# Mutating a two-helix minibinder against ribosomal protein uS7

A lone tryptophan sits at one edge of our site on the small ribosomal subunit protein uS7, from Gammaproteobacteria. From there, a mostly helical surface runs past charged side chains to a group of phenylalanines near the end of the chain. Our binder is a 64-residue minibinder that lays two helices along it.

The target sequence: MPRRRVVAKREVLPDPKFHNIGLAKFINVIMKDGKKSVAEKITYGALDSVANSKGTDGLEAFQKAIENISPMVEVKSRRVGGATYQVPVEVRPERRIALAMRWLVEASRKRGEKSMGMRLAGEIADAFENKGTAVKKKEDTHRMAEANKAFSHFRF

The starting binder: DEELRRARKLRQVRQDIVDDLKRKMDASPASAVLLKDNYEQAKQNLADIEAFIKEYIERKRAAQ

Every structure and binding outcome here comes from a model, and none is measured. Each design is compared with the parent sequence, meaning the best one so far. Mutations are always in the binder.

## 1. D48N

Q: D48, on binder helix 2, rests against the target's F156. What does D48N do?

A: It is predicted to bind better and becomes the parent sequence. N48 keeps the F156 contact and adds a hydrogen bond to the backbone of target T84, while binder I49 reaches F154. An amide can donate a hydrogen bond where a carboxylate cannot, which may explain the gain.

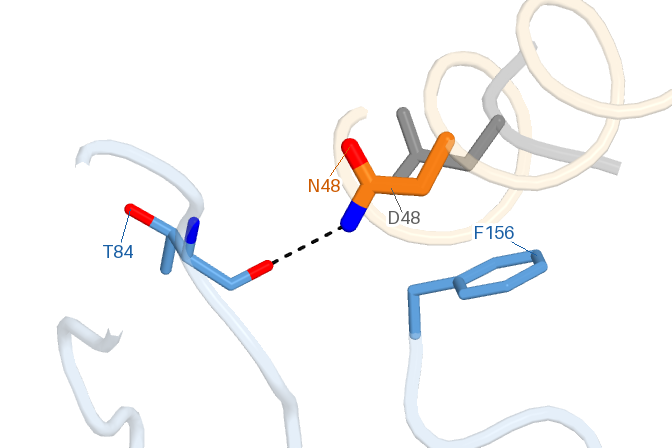
D48N beside target T84 and F156, with the old side chain in gray, the new one in orange and target residues in blue. In every panel, a dashed line is a polar contact in that particular model; only those that persist from model to model count as bonds in the text.

## 2. L34V

Q: L34, also on helix 2, touches target E106, T133 and K137, and has a backbone hydrogen bond with K137. How does L34V fare?

A: It scores about level with the parent sequence, so leucine stays. Valine trades E106 for A107 and keeps the rest, though binder I49 loses F154. A smaller branched hydrocarbon seems adequate here.

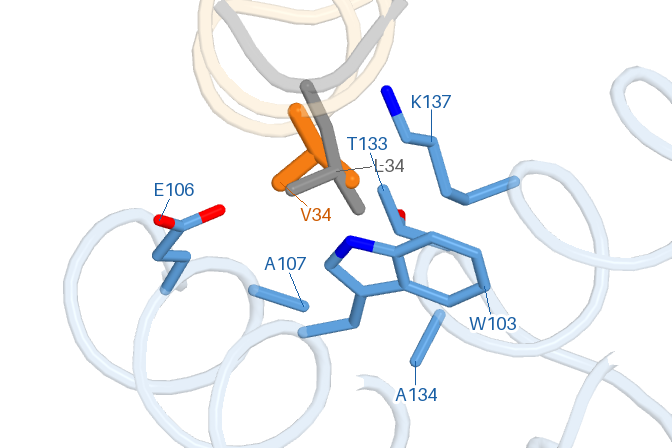
L34V among target W103, E106, A107, T133 and K137.

## 3. R14N and S31G

Q: On helix 1, R14 hydrogen-bonds to target N148 and the backbone of F156. On helix 2, S31 grazes T133. What happens with R14N and S31G together?

A: The pair brings a large predicted gain, and both mutations carry forward. N14 only brushes A147, and G31 still grazes T133. Elsewhere, binder L10, A30 and A42 pick up target A150, T133 and M144 respectively, while some other contacts disappear. The binder may be settling differently, but neither mutation can take the credit alone.

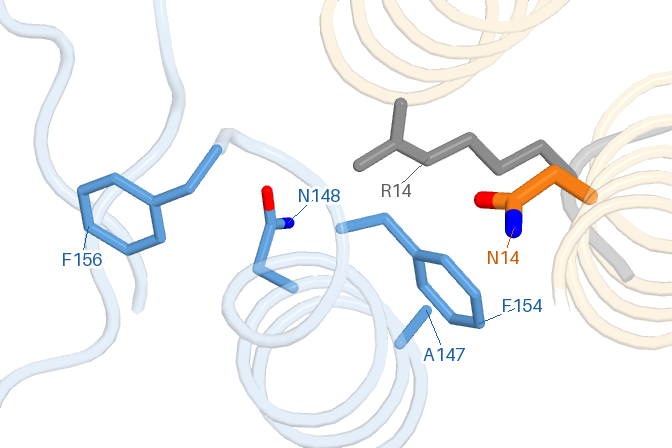
R14N with target A147, N148, F154 and F156.

## 4. L34A

Q: Binder L34 now lies against target W103, E106, A107 and T133. What follows from L34A?

A: Computed binding drops sharply, and the model cannot place the binder reliably. A methyl group probably leaves too much of this patch uncovered.

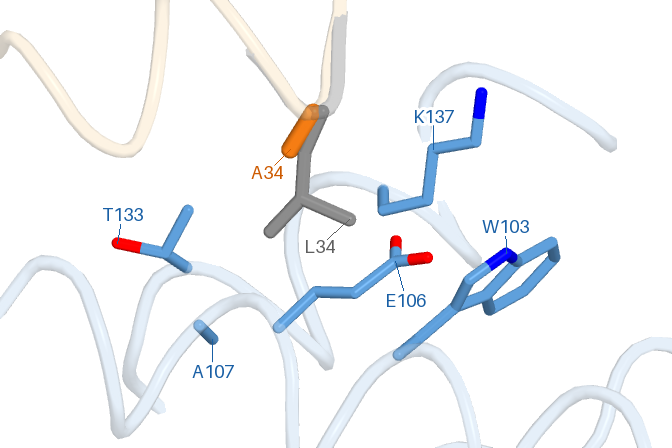
L34A, laid onto the earlier design's pose, with target W103, E106, A107, T133 and K137.

## 5. I17V

Q: I17, on helix 1, leans on the target's R143. What is the effect of I17V?

A: It scores far below the parent sequence, with no dependable docked structure. Isoleucine's extra carbon may be needed against the hydrocarbon stem of the arginine, though that contact hardly explains so large an effect.

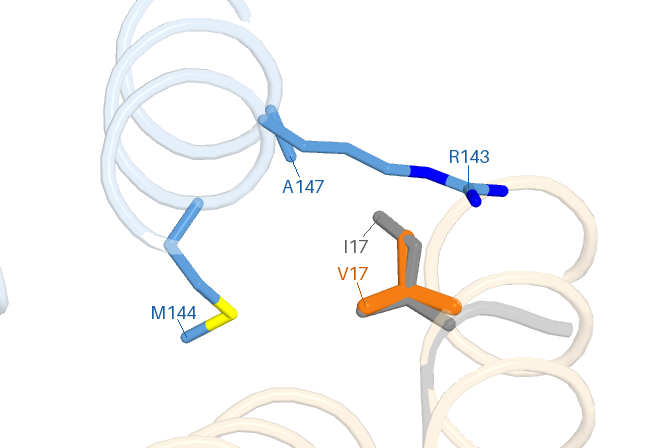
I17V near target R143, M144 and A147.

## 6. F52A

Q: F52, on helix 2, contacts the target's F154. Where does F52A leave the binder?

A: Predicted binding is essentially unchanged, and the mutation is not kept. Alanine still touches F154, binder Y56 finds F156, and binder E3 loses F154. The ring appears dispensable.

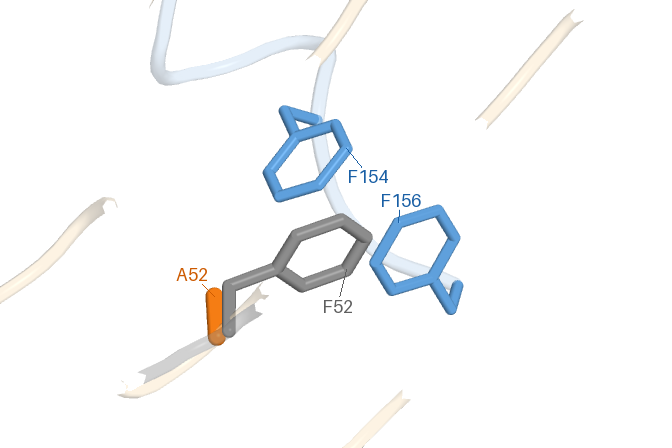
F52A beside target F154 and F156.

## 7. L34E

Q: L34E puts an acid where leucine meets target W103, E106, A107 and T133. How does it compare?

A: It is predicted to bind far worse, and no convincing complex emerges. Although target K110 and K137 are nearby, the carboxylate would probably be partly buried and close to the like charge of E106.

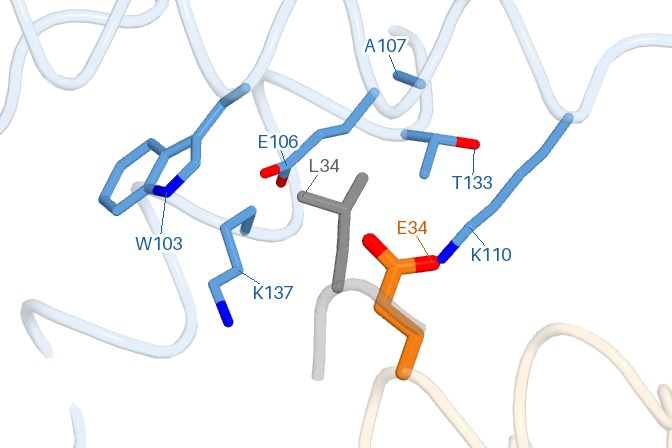
L34E among target W103, E106, A107, K110, T133 and K137.

## 8. L34D and I49R

Q: L34 covers the target's W103 patch, while I49, farther along helix 2, touches F151. What comes of L34D with I49R?

A: The result is a large predicted loss, with the binder's placement uncertain. Both mutations put charge into a nonpolar contact. The glutamate result makes L34D a suspect, but I49R's share is unknown.

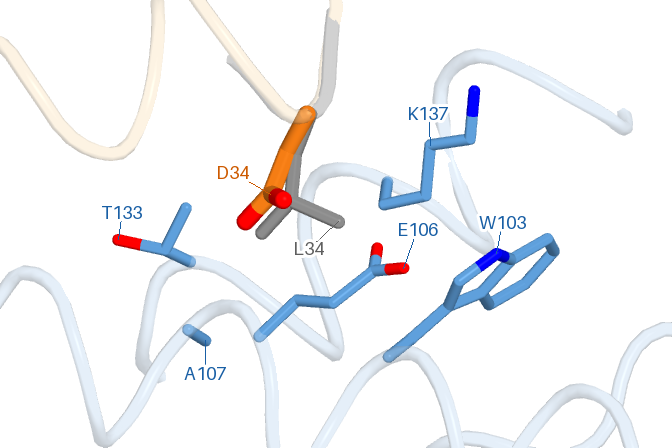
L34D, laid onto the earlier design's pose, with target W103, E106, A107, T133 and K137.

## 9. N38R and F52M

Q: N38, on helix 2, hydrogen-bonds to target K137 and T141, and F52 sits against F154. What do N38R and F52M do together?

A: They are expected to hurt badly, and the model settles on no trustworthy arrangement. Since position 52 tolerates alanine, N38R is the likelier cause: it would put a long, positive side chain beside K137. This design cannot separate the two, however.

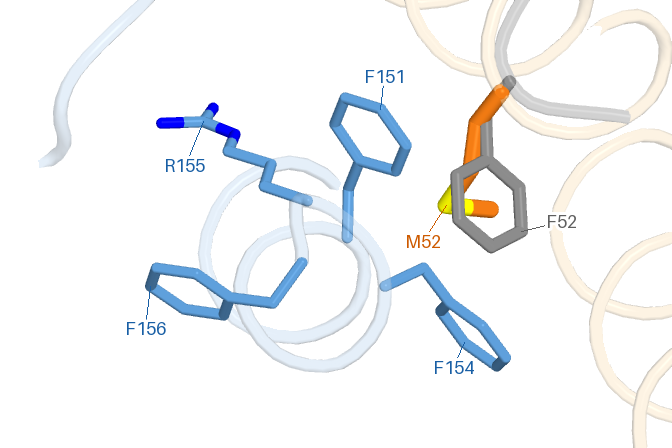
F52M, laid onto the earlier design's pose, with target F151, F154, R155 and F156.

## 10. I49Y

Q: Binder I49 rests on the target's F151. How does I49Y change things?

A: Computed binding goes down steeply. Tyrosine still touches F151, but binder L10 no longer does. The larger ring may disturb the way both helices share that phenylalanine.

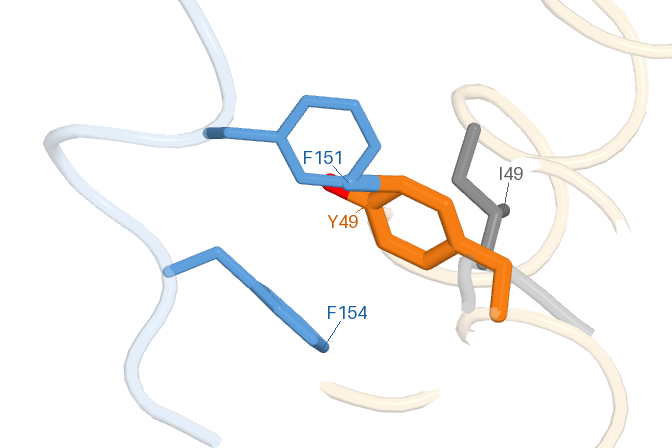
I49Y next to target F151 and F154.

## 11. V33S

Q: V33, on helix 2, lies against the target's K110. What does V33S bring?

A: The prediction hardly moves, so valine remains. Serine makes only glancing contact with K110, and binder L34 loses A107. Neither contact seems to contribute much.

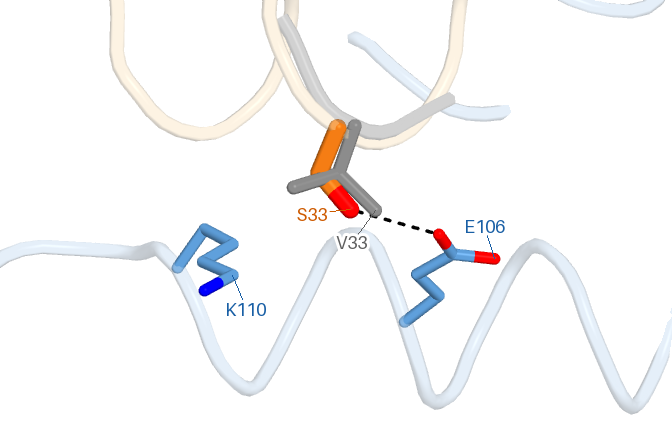
V33S near target E106 and K110.

## 12. L34Y

Q: L34Y offers an aromatic ring to target W103, E106, A107 and T133 in place of leucine. What is the outcome?

A: This design scores far below the parent sequence and has no reliable binding geometry. Tyrosine is probably too long and rigid for a spot that accepts leucine or valine.

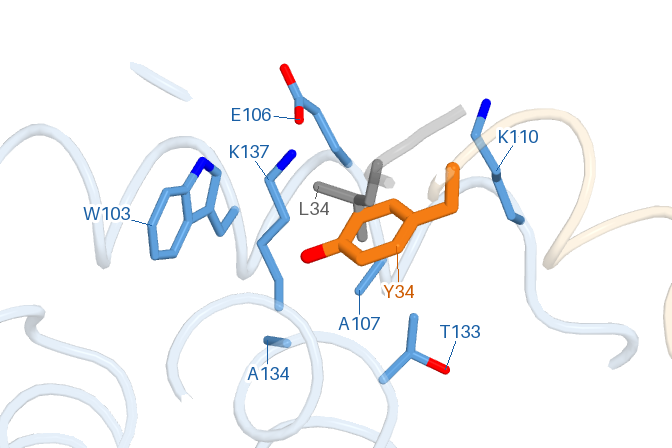
L34Y among target W103, E106, A107, K110, T133 and K137.

## 13. N48P

Q: Binder N48 hydrogen-bonds to the target's T84 backbone and touches Y85 and F151. How does N48P do?

A: It is predicted to bind worse. Proline keeps only Y85, and new contacts nearby, including a hydrogen bond from binder Q44 to target Q86, do not compensate. Losing the T84 bond and straining helix 2 are both plausible costs.

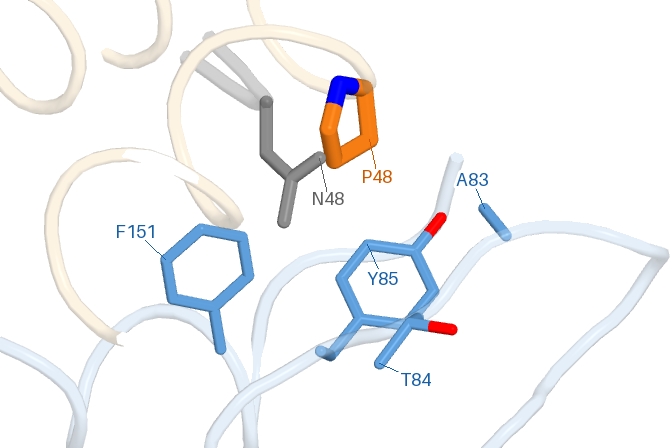
N48P with target A83, T84, Y85 and F151.

## 14. N14F

Q: Binder N14 only skims the target's A147. What happens with N14F?

A: Computed binding goes up, and F14 joins the parent sequence. The ring lies against A147 and F151, likely covering nonpolar surface that asparagine leaves open.

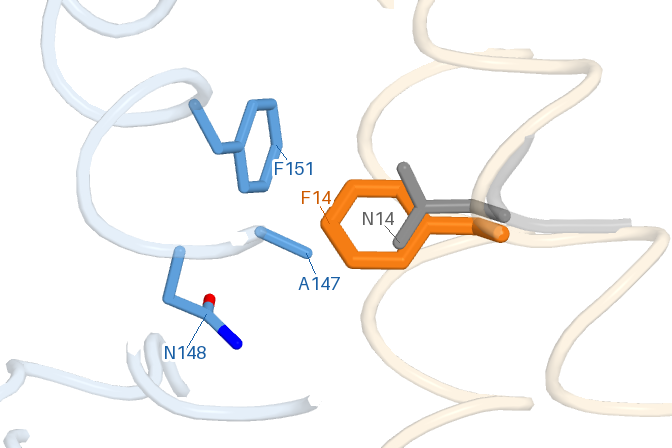
N14F beside target A147, N148 and F151.

## 15. N48Q

Q: Binder N48 bonds to the target's T84 backbone and contacts F151. What difference does N48Q make?

A: The two score about the same, and asparagine stays. Glutamine preserves both interactions and adds Y85, while binder I17 reaches M144. The amide seems to matter more than its exact reach.

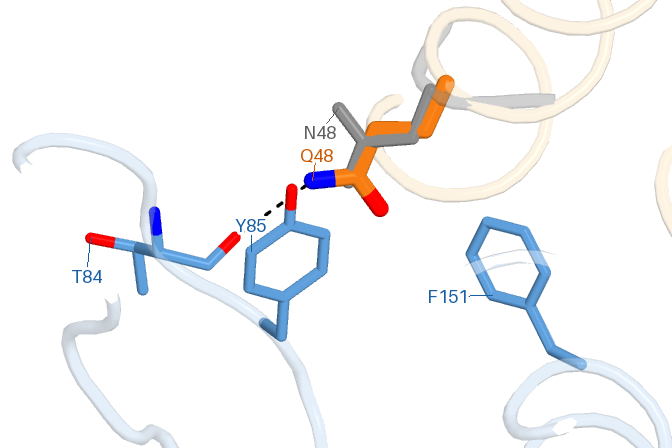
N48Q with target T84, Y85 and F151.

## 16. A42N

Q: A42, on helix 2, sits against the target's M144. How does A42N turn out?

A: It is expected to hurt. Asparagine still touches M144, as binder Q41 now does, but binder N45 loses its hydrogen bond to N148, and L34 loses A107. The larger, polar side chain may nudge the helix out of position.

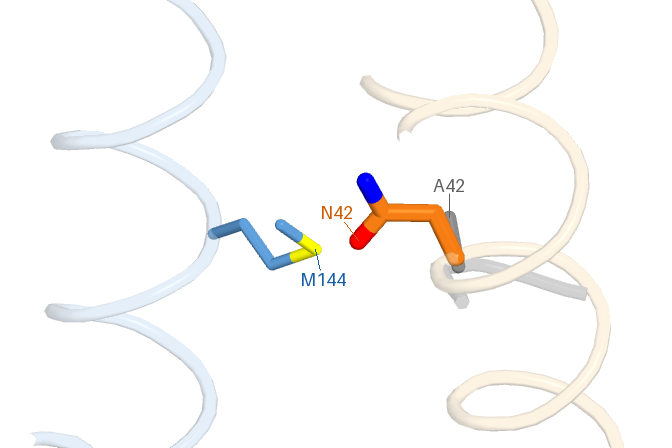
A42N against target M144.

## 17. N45S

Q: N45, on helix 2, hydrogen-bonds to the target's N148. What does N45S do?

A: It scores above the parent sequence and is kept. Serine retains the N148 bond, and binder Q44 comes to touch T84. Making the same bond with a shorter side chain may let the helix fit more snugly.

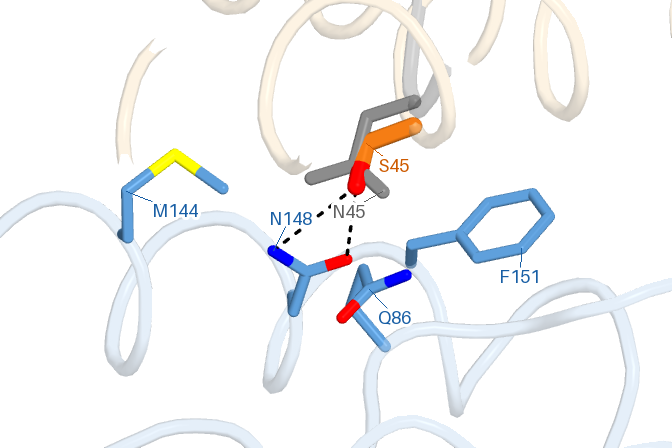
N45S with target Q86, M144, N148 and F151.

## What this target wants

Design 17 is the best overall. It carries R14F (by way of asparagine), S31G, N45S and D48N, and is predicted to bind far better than the start, with a confidently modelled interface.

The final binder: DEELRRARKLRQVFQDIVDDLKRKMDASPAGAVLLKDNYEQAKQSLANIEAFIKEYIERKRAAQ

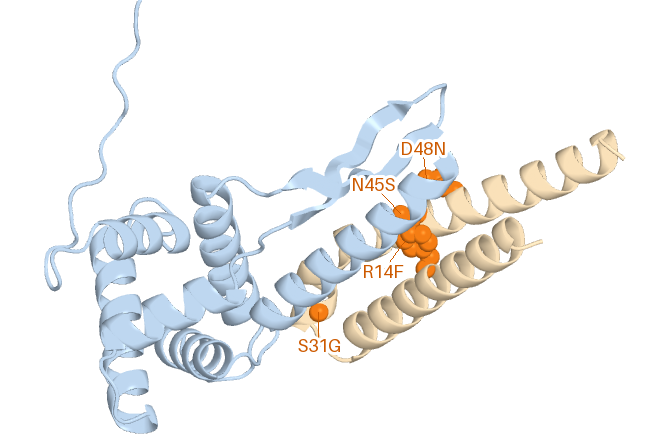
The final complex, with the target in pale blue, the binder in pale orange and the side chains that differ from the start as orange spheres.

The predictions favor well-fitted nonpolar side chains at both ends of the site. Binder position 34 needs a medium, branched hydrocarbon, leucine or valine, for the patch around target W103 and T133. At the other end, target F151 is best served by F14 and I49, with L10 alongside. In between, the model prefers isoleucine at 17 against R143 and alanine at 42 against M144.

For polar contacts, the predictions favor neutral side chains: an amide at binder position 48 for the target's T84 backbone, and serine at 45 for N148. Binder N38, bonded to K137 and T141, looks worth keeping, although it is never mutated alone. Positions 33 and 52 appear more forgiving, accepting serine and alanine respectively.

The predictions argue against alanine, acids or tyrosine at 34, valine at 17, asparagine at 42, proline at 48 and tyrosine at 49.